Interviewer: The target is molybdenum cofactor guanylyltransferase from Pinirhizobacter: MSLHAALVLAGGRSTRMGRDKAMLPWHGRSLLDHMIGLAREAGIDHVYVSGDRPGYRSIPDLTPGLGPLGGLASAAAALPDGRLLVLAVDMPRLTPGLLRALMDDDSYWRASDGCVCYEGAPLPMALELRLDTRAAMTHCLAAGGRGASLRALQQRIGAHVLATTPAIELMLASGNTPADWEALSS

The starting design is a 64-residue minibinder: MNEEQAKALQRVLIKLAKEYKKEGQLNESDKKEFRDAFDALAELMDKDSEEFKELSKEFNEVLK

Modelled complex:
Amino acid sequence: MSLHAALVLAGGRSTRMGRDKAMLPWHGRSLLDHMIGLAREAGIDHVYVSGDRPGYRSIPDLTPGLGPLGGLASAAAALPDGRLLVLAVDMPRLTPGLLRALMDDDSYWRASDGCVCYEGAPLPMALELRLDTRAAMTHCLAAGGRGASLRALQQRIGAHVLATTPAIELMLASGNTPADWEALSS
Amino acid sequence: MNEEQAKALQRVLIKLAKEYKKEGQLNESDKKEFRDAFDALAELMDKDSEEFKELSKEFNEVLK
């Protein structure tokens, strides 16, 4: 059975907000719960969380301290081949329709594409877990520095990068400070 | 990346290679992809250590 799942990257350090970003409130739920809900509303029944999050279907990071790509690589090692929607926790304005399209709209996927994502932000992305993309993750991590980024992975895989519209750009908005979150929630 | 993190990722590569080989899905191009990744991690390790020699031997056996 080919994987059809989502992964929320929630294992990073929460230093700039003074508290755990995944637990920030968003319209009556935690931000993490909101992002899981978006994936499920997009038709993705199996949602994993990277990191050590009791109460969630979490996948521990085998190599802590290697950033979001490290968390992704660790989760990928625990999952079978198939299609994985990868989400940041800090993008609450994403919509189920945009996420569903990345995972399920065949017109987005060229033959043999390993990844589809938008310009302007590395996440969300739909990623095929298969031999070459798994090896690419490890190679990028070994390179280090800028080579260990989600964008570097996308470049190595030859990701299909979709153009944005103003509406999509608003959906891709993210927050880093308390003021950012107040602006996003208005 | 430190050496412990590199070893952890090399063990992941070995695990994945075994799984693909078991299912008959490890052609020569695939083997090259795994070897390039393993070798990149090896640059971060003490190649004279017994641990590295054991990991390298196991990896080479899988890719035969």

How does it sit?

Designer: Two helices meet the target. Near the binder's N-terminus, Met1, Gln5 and Leu9 cover target Thr63, Leu66 and Leu141. Further along the first helix, Leu13 touches target Thr138, and Tyr20 hydrogen-bonds to target Asp81, Arg134 and the Leu131 backbone. The second helix lays Phe34, Ala37 and Leu41 along target Leu131, Thr138 and Ala142. All structures and binding effects here are computed predictions, not measurements.

Interviewer: What does p.Ala37Tyr do?

Designer: It brings a large predicted loss. Binder Ala37 rests against target Thr138, whereas with tyrosine the complex has no reliable placement. The ring is probably too big for that space.

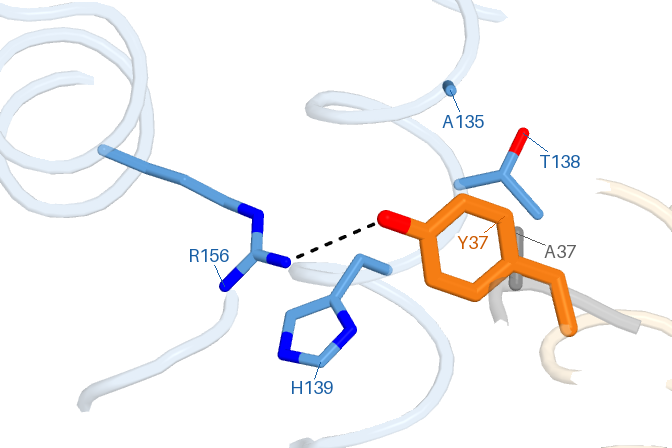
Binder p.Ala37Tyr near target Thr138 and His139, with the old side chain gray, the new one orange and target residues blue. Only one of the repeated predictions is pictured each time, with dashes for its possible hydrogen bonds; some don't hold up in repeat predictions, and the text doesn't count them.

Interviewer: And p.Met1Phe/p.Leu44Ile?

Designer: The pair is predicted to weaken binding. In the binder's N-terminal loop, Phe1 keeps methionine's contacts with target Leu66 and Leu141 and adds Ala142. Position 44, on the second helix, has no consistent partner as leucine or isoleucine. These contacts don't explain the loss, and neither mutation can be singled out.

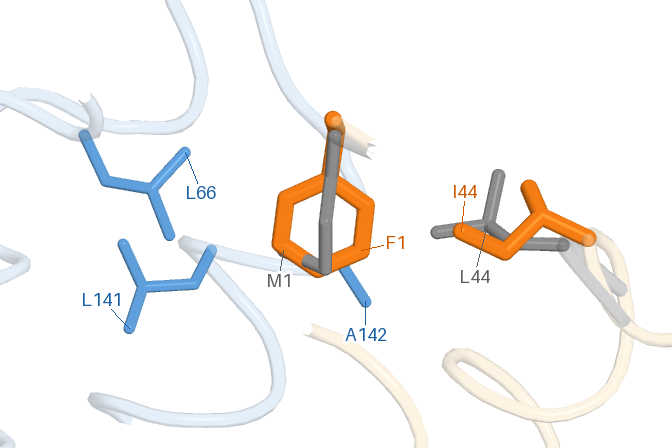
Binder p.Met1Phe/p.Leu44Ile, with target Leu66, Leu141 and Ala142.

Interviewer: How does p.Leu41Ile compare?

Designer: Predicted binding is essentially unchanged. Isoleucine meets target Thr138 and Ala142 just as leucine does, so a similar hydrophobic side chain seems to serve. The starting design remains the running best.

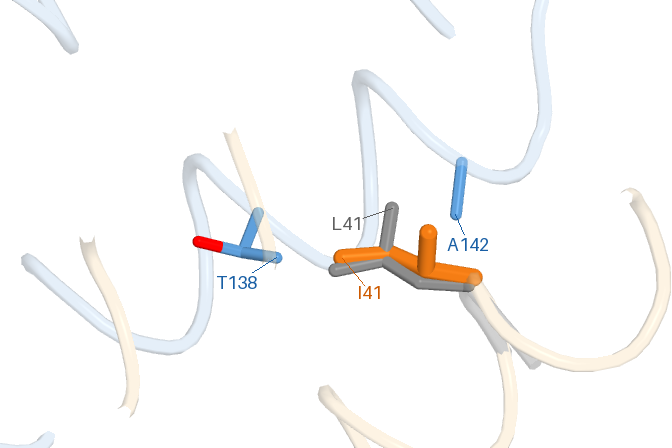
Binder p.Leu41Ile beside target Thr138 and Ala142.

Interviewer: What about p.Ala37Lys?

Designer: That is predicted to destabilize the complex severely. Alanine's fit against target Thr138 gives way to an uncertain arrangement. Lysine is flexible but long, so its failure, like tyrosine's, suggests a shortage of room.

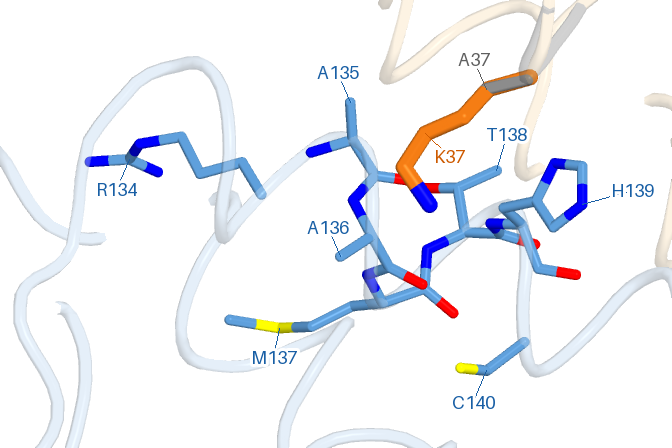
Binder p.Ala37Lys laid onto the earlier design's pose, near target Ala135, Thr138 and His139.

Interviewer: How does the design with p.Leu9Met/p.Asp36Glu fare?

Designer: There is no clear predicted change, so neither mutation is kept. Binder Met9 retains leucine's contacts with target Thr63 and Leu141. On the second helix, Asp36 grazes target His139, and the longer Glu36 also brushes Arg156. Both swaps preserve the chemistry, and the glancing approach to an opposite charge brings no evident benefit.

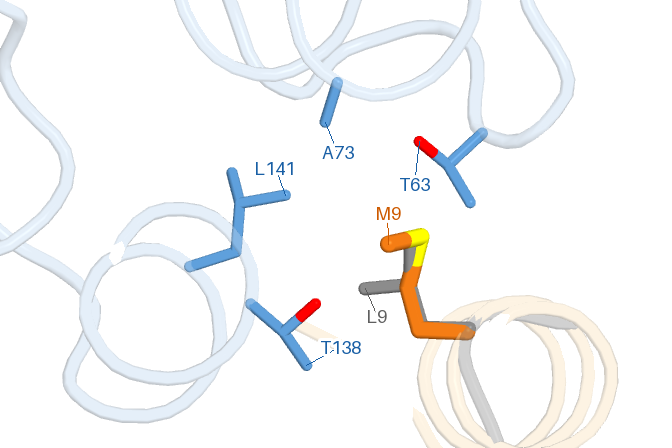
Binder p.Leu9Met, with target Thr63, Ala73, Thr138 and Leu141.

Interviewer: What happens with p.Leu16Ile/p.Tyr20Val?

Designer: A large loss is predicted. In the running best, binder Leu16 leans on target Arg134 and Tyr20 bonds to Asp81, Arg134 and Leu131, but this design finds no dependable position. Valine cannot supply those side-chain hydrogen bonds, though the change at 16 may also contribute.

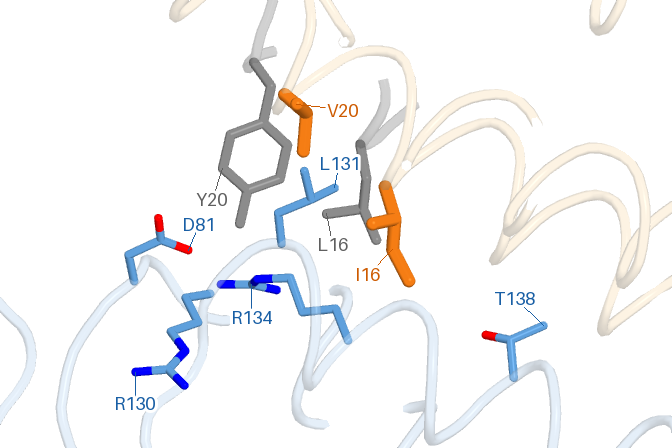
Binder p.Leu16Ile/p.Tyr20Val, with target Asp81, Leu131 and Arg134.

Interviewer: And p.Leu41Asn?

Designer: It is predicted to weaken binding sharply. Leucine covers target Thr138 and Ala142; with asparagine, the docking becomes uncertain. Since isoleucine is tolerated, the likely problem is a polar amide on a patch that suits hydrocarbon.

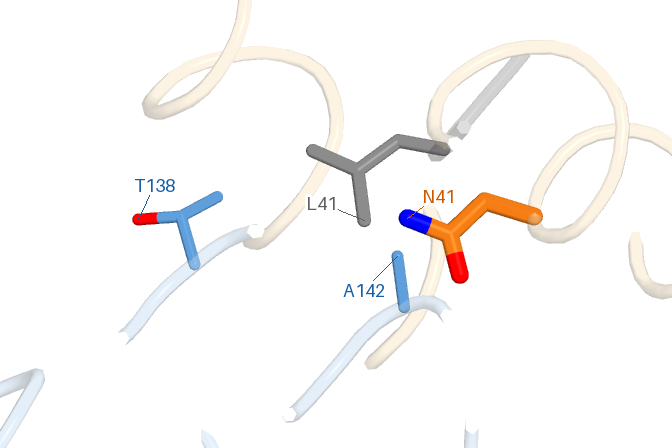
Binder p.Leu41Asn beside target Thr138 and Ala142.

Interviewer: What comes of p.Tyr20Trp?

Designer: The predicted loss is large, and no trustworthy arrangement emerges. Tyrosine both nestles against and hydrogen-bonds to target Asp81, Leu131 and Arg134. Tryptophan is bulkier and lacks the hydroxyl, so being aromatic is apparently not enough.

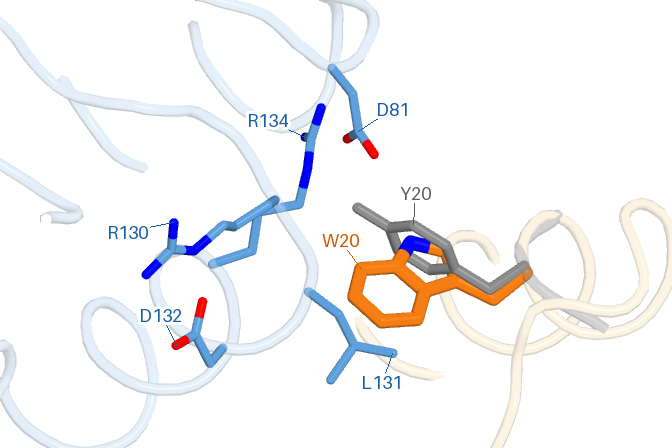
Binder p.Tyr20Trp laid onto the earlier design's pose, near target Asp81, Leu131 and Arg134.

Interviewer: What does p.Asp36Phe do?

Designer: It is predicted to destabilize the complex. Binder Asp36 only skims target His139, yet phenylalanine leaves the placement in doubt. So slight a contact hardly explains that; perhaps a hydrophobic ring is ill suited to this polar edge.

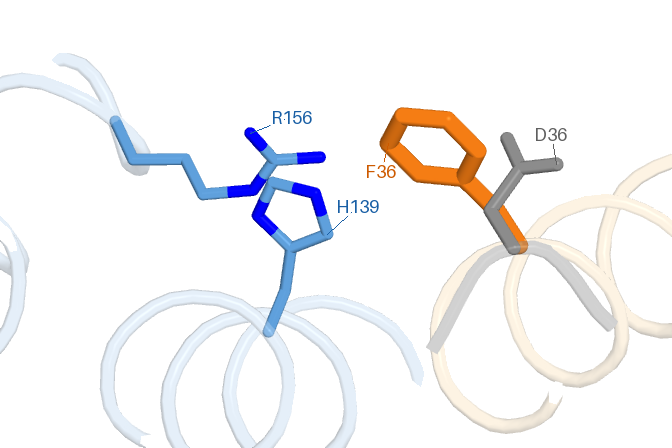
Binder p.Asp36Phe near target His139 and Arg156.

Interviewer: How about p.Ala37Glu/p.Ala40Asp?

Designer: Together they give a large predicted loss. Binder Ala37 sits on target Thr138, and Ala40, a turn along, lightly touches Ala142. With two acids there, no convincing complex forms. Crowding at 37 would fit the tyrosine and lysine results, but Asp40 could share the blame.

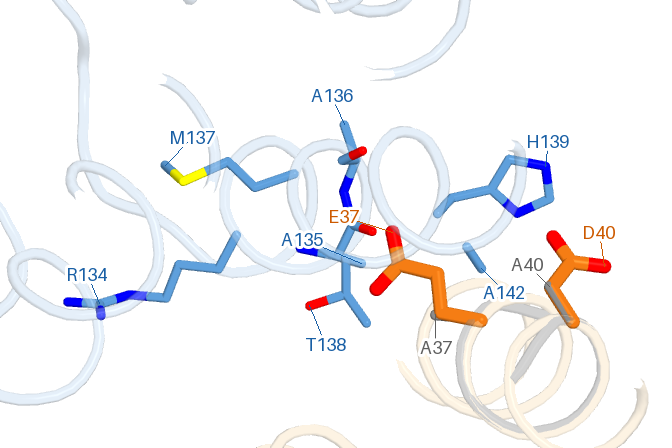
Binder p.Ala37Glu/p.Ala40Asp laid onto the earlier design's pose, near target Thr138, His139 and Ala142.

Interviewer: And p.Tyr20Ser?

Designer: Binding is predicted to weaken greatly, and the binder has no settled position. Serine keeps a hydroxyl, but is probably too short to reach target Asp81 and Arg134 or cover Leu131. Alongside the tryptophan and valine designs, this suggests the site needs tyrosine's ring and hydroxyl together.

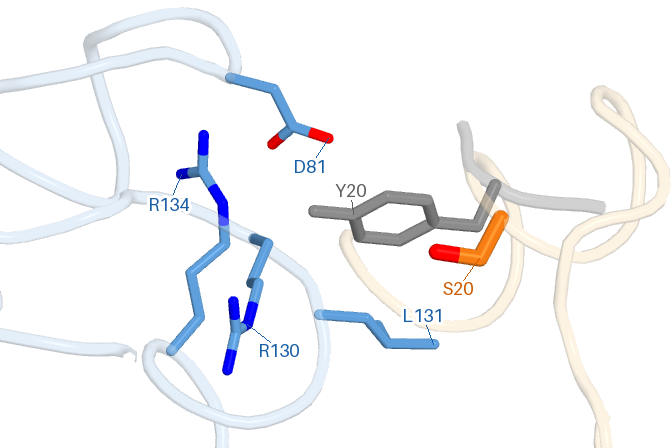
Binder p.Tyr20Ser, with target Asp81, Leu131 and Arg134.

Interviewer: What follows from p.Leu41Arg?

Designer: Another large predicted loss. Leucine's packing against target Thr138 and Ala142 is replaced by an unreliable fit. Arginine presumably shares asparagine's difficulty, bringing polar groups to a hydrophobic contact. The starting design is still the running best.

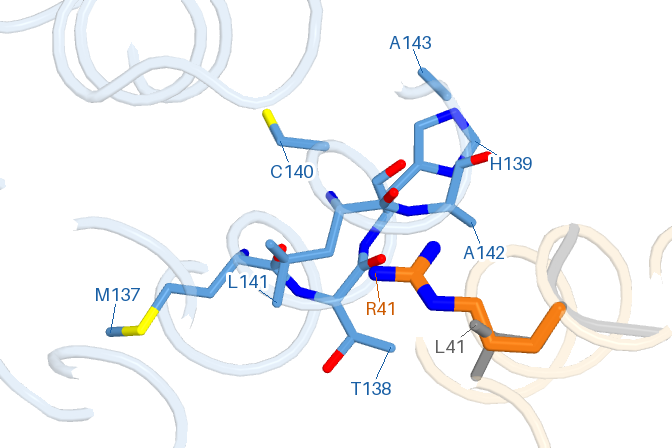
Binder p.Leu41Arg laid onto the earlier design's pose, near target Thr138, Leu141 and Ala142.

Interviewer: What about p.Leu44His?

Designer: It is predicted to strengthen binding greatly, and becomes the running best. Binder Leu44 has no lasting target contact, while histidine hydrogen-bonds to the backbone of target Ala142. That bond, unavailable to leucine or isoleucine side chains, plausibly secures this end of the second helix. Binder Met1 also picks up target Ala142, and binder Glu33 meets target Leu131.

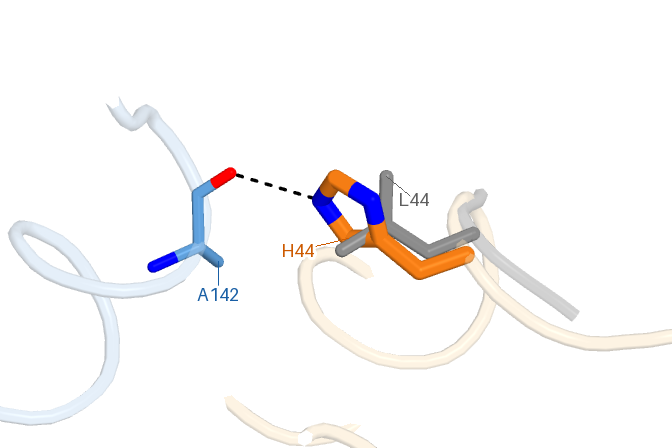
Binder p.Leu44His beside target Ala142.

Interviewer: With His44 carried forward, what does p.Ala40Leu do?

Designer: It gives a predicted loss against the running best and is dropped. Binder Ala40 just brushes target His139 and Ala142. Leucine presses against both, but binder Glu33 loses target Leu131. The added bulk may shift the helix, although the contacts leave the cause open.

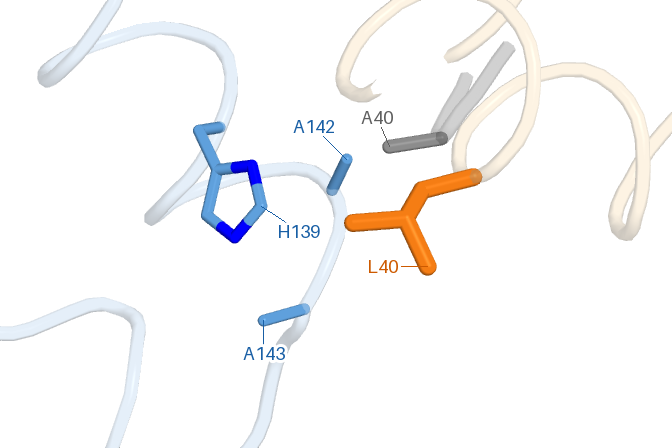
Binder p.Ala40Leu near target His139, Ala142 and Ala143.

Interviewer: And p.Leu9Trp/p.Asp36Lys, also added to the His44 design?

Designer: This pair is predicted to stabilize the complex and becomes the running best. Binder Leu9 touches target Thr63 and Leu141. Trp9 keeps Leu141, reaches Leu62, Ala73 and Ser74, and hydrogen-bonds to Thr63. Binder Lys36 trades aspartate's faint contact with target His139 for a position near target Arg156, a like charge.

Elsewhere, binder Ala40 settles against target His139, while binder Val12 and Lys15 lose target Ala77 and binder Glu33 loses target Leu131. Tryptophan filling more space is a plausible source of the gain, but neither mutation appears alone, so the credit stays with the pair.

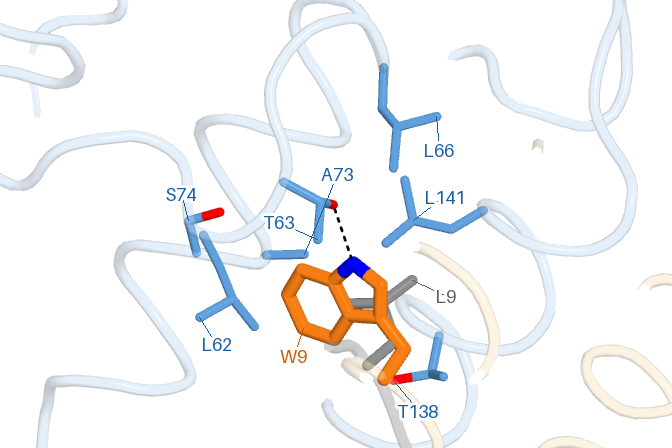
Binder p.Leu9Trp, with target Leu62, Thr63, Ala73, Ser74 and Leu141.

Interviewer: Which design is best overall?

Designer: The one carrying p.Leu9Trp/p.Asp36Lys/p.Leu44His, with a large predicted gain over the start and a confidently modelled interface: MNEEQAKAWQRVLIKLAKEYKKEGQLNESDKKEFRKAFDALAEHMDKDSEEFKELSKEFNEVLK

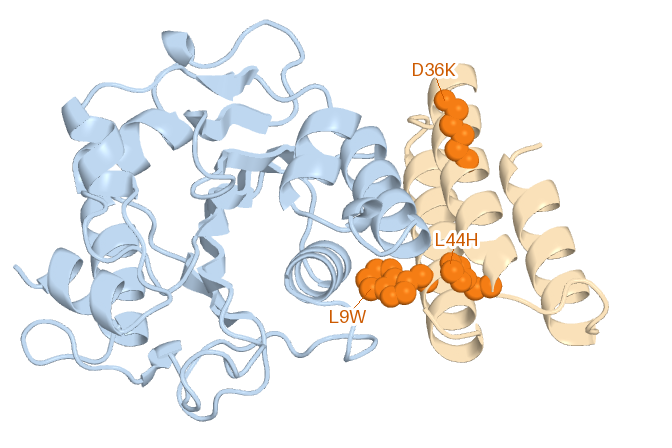
The whole final complex, target pale blue and binder pale orange, with side chains that differ from the start as orange spheres.

Interviewer: What does this target want from a binder?

Designer: The predictions favor tyrosine at binder position 20, bonding to target Asp81, Arg134 and Leu131. They favor small alanine at 37 against target Thr138, and leucine or isoleucine at 41 over target Thr138 and Ala142. Histidine at 44, reaching the target's Ala142 backbone, gives the clearest predicted gain. Tryptophan at 9 suits the patch around target Thr63 and Leu141, though its support comes only in company with Lys36.

They disfavor replacing Tyr20, enlarging Ala37, putting polar or charged side chains at 41, and placing phenylalanine at 36 or leucine at 40. Extra contacts alone do not ensure stronger predicted binding.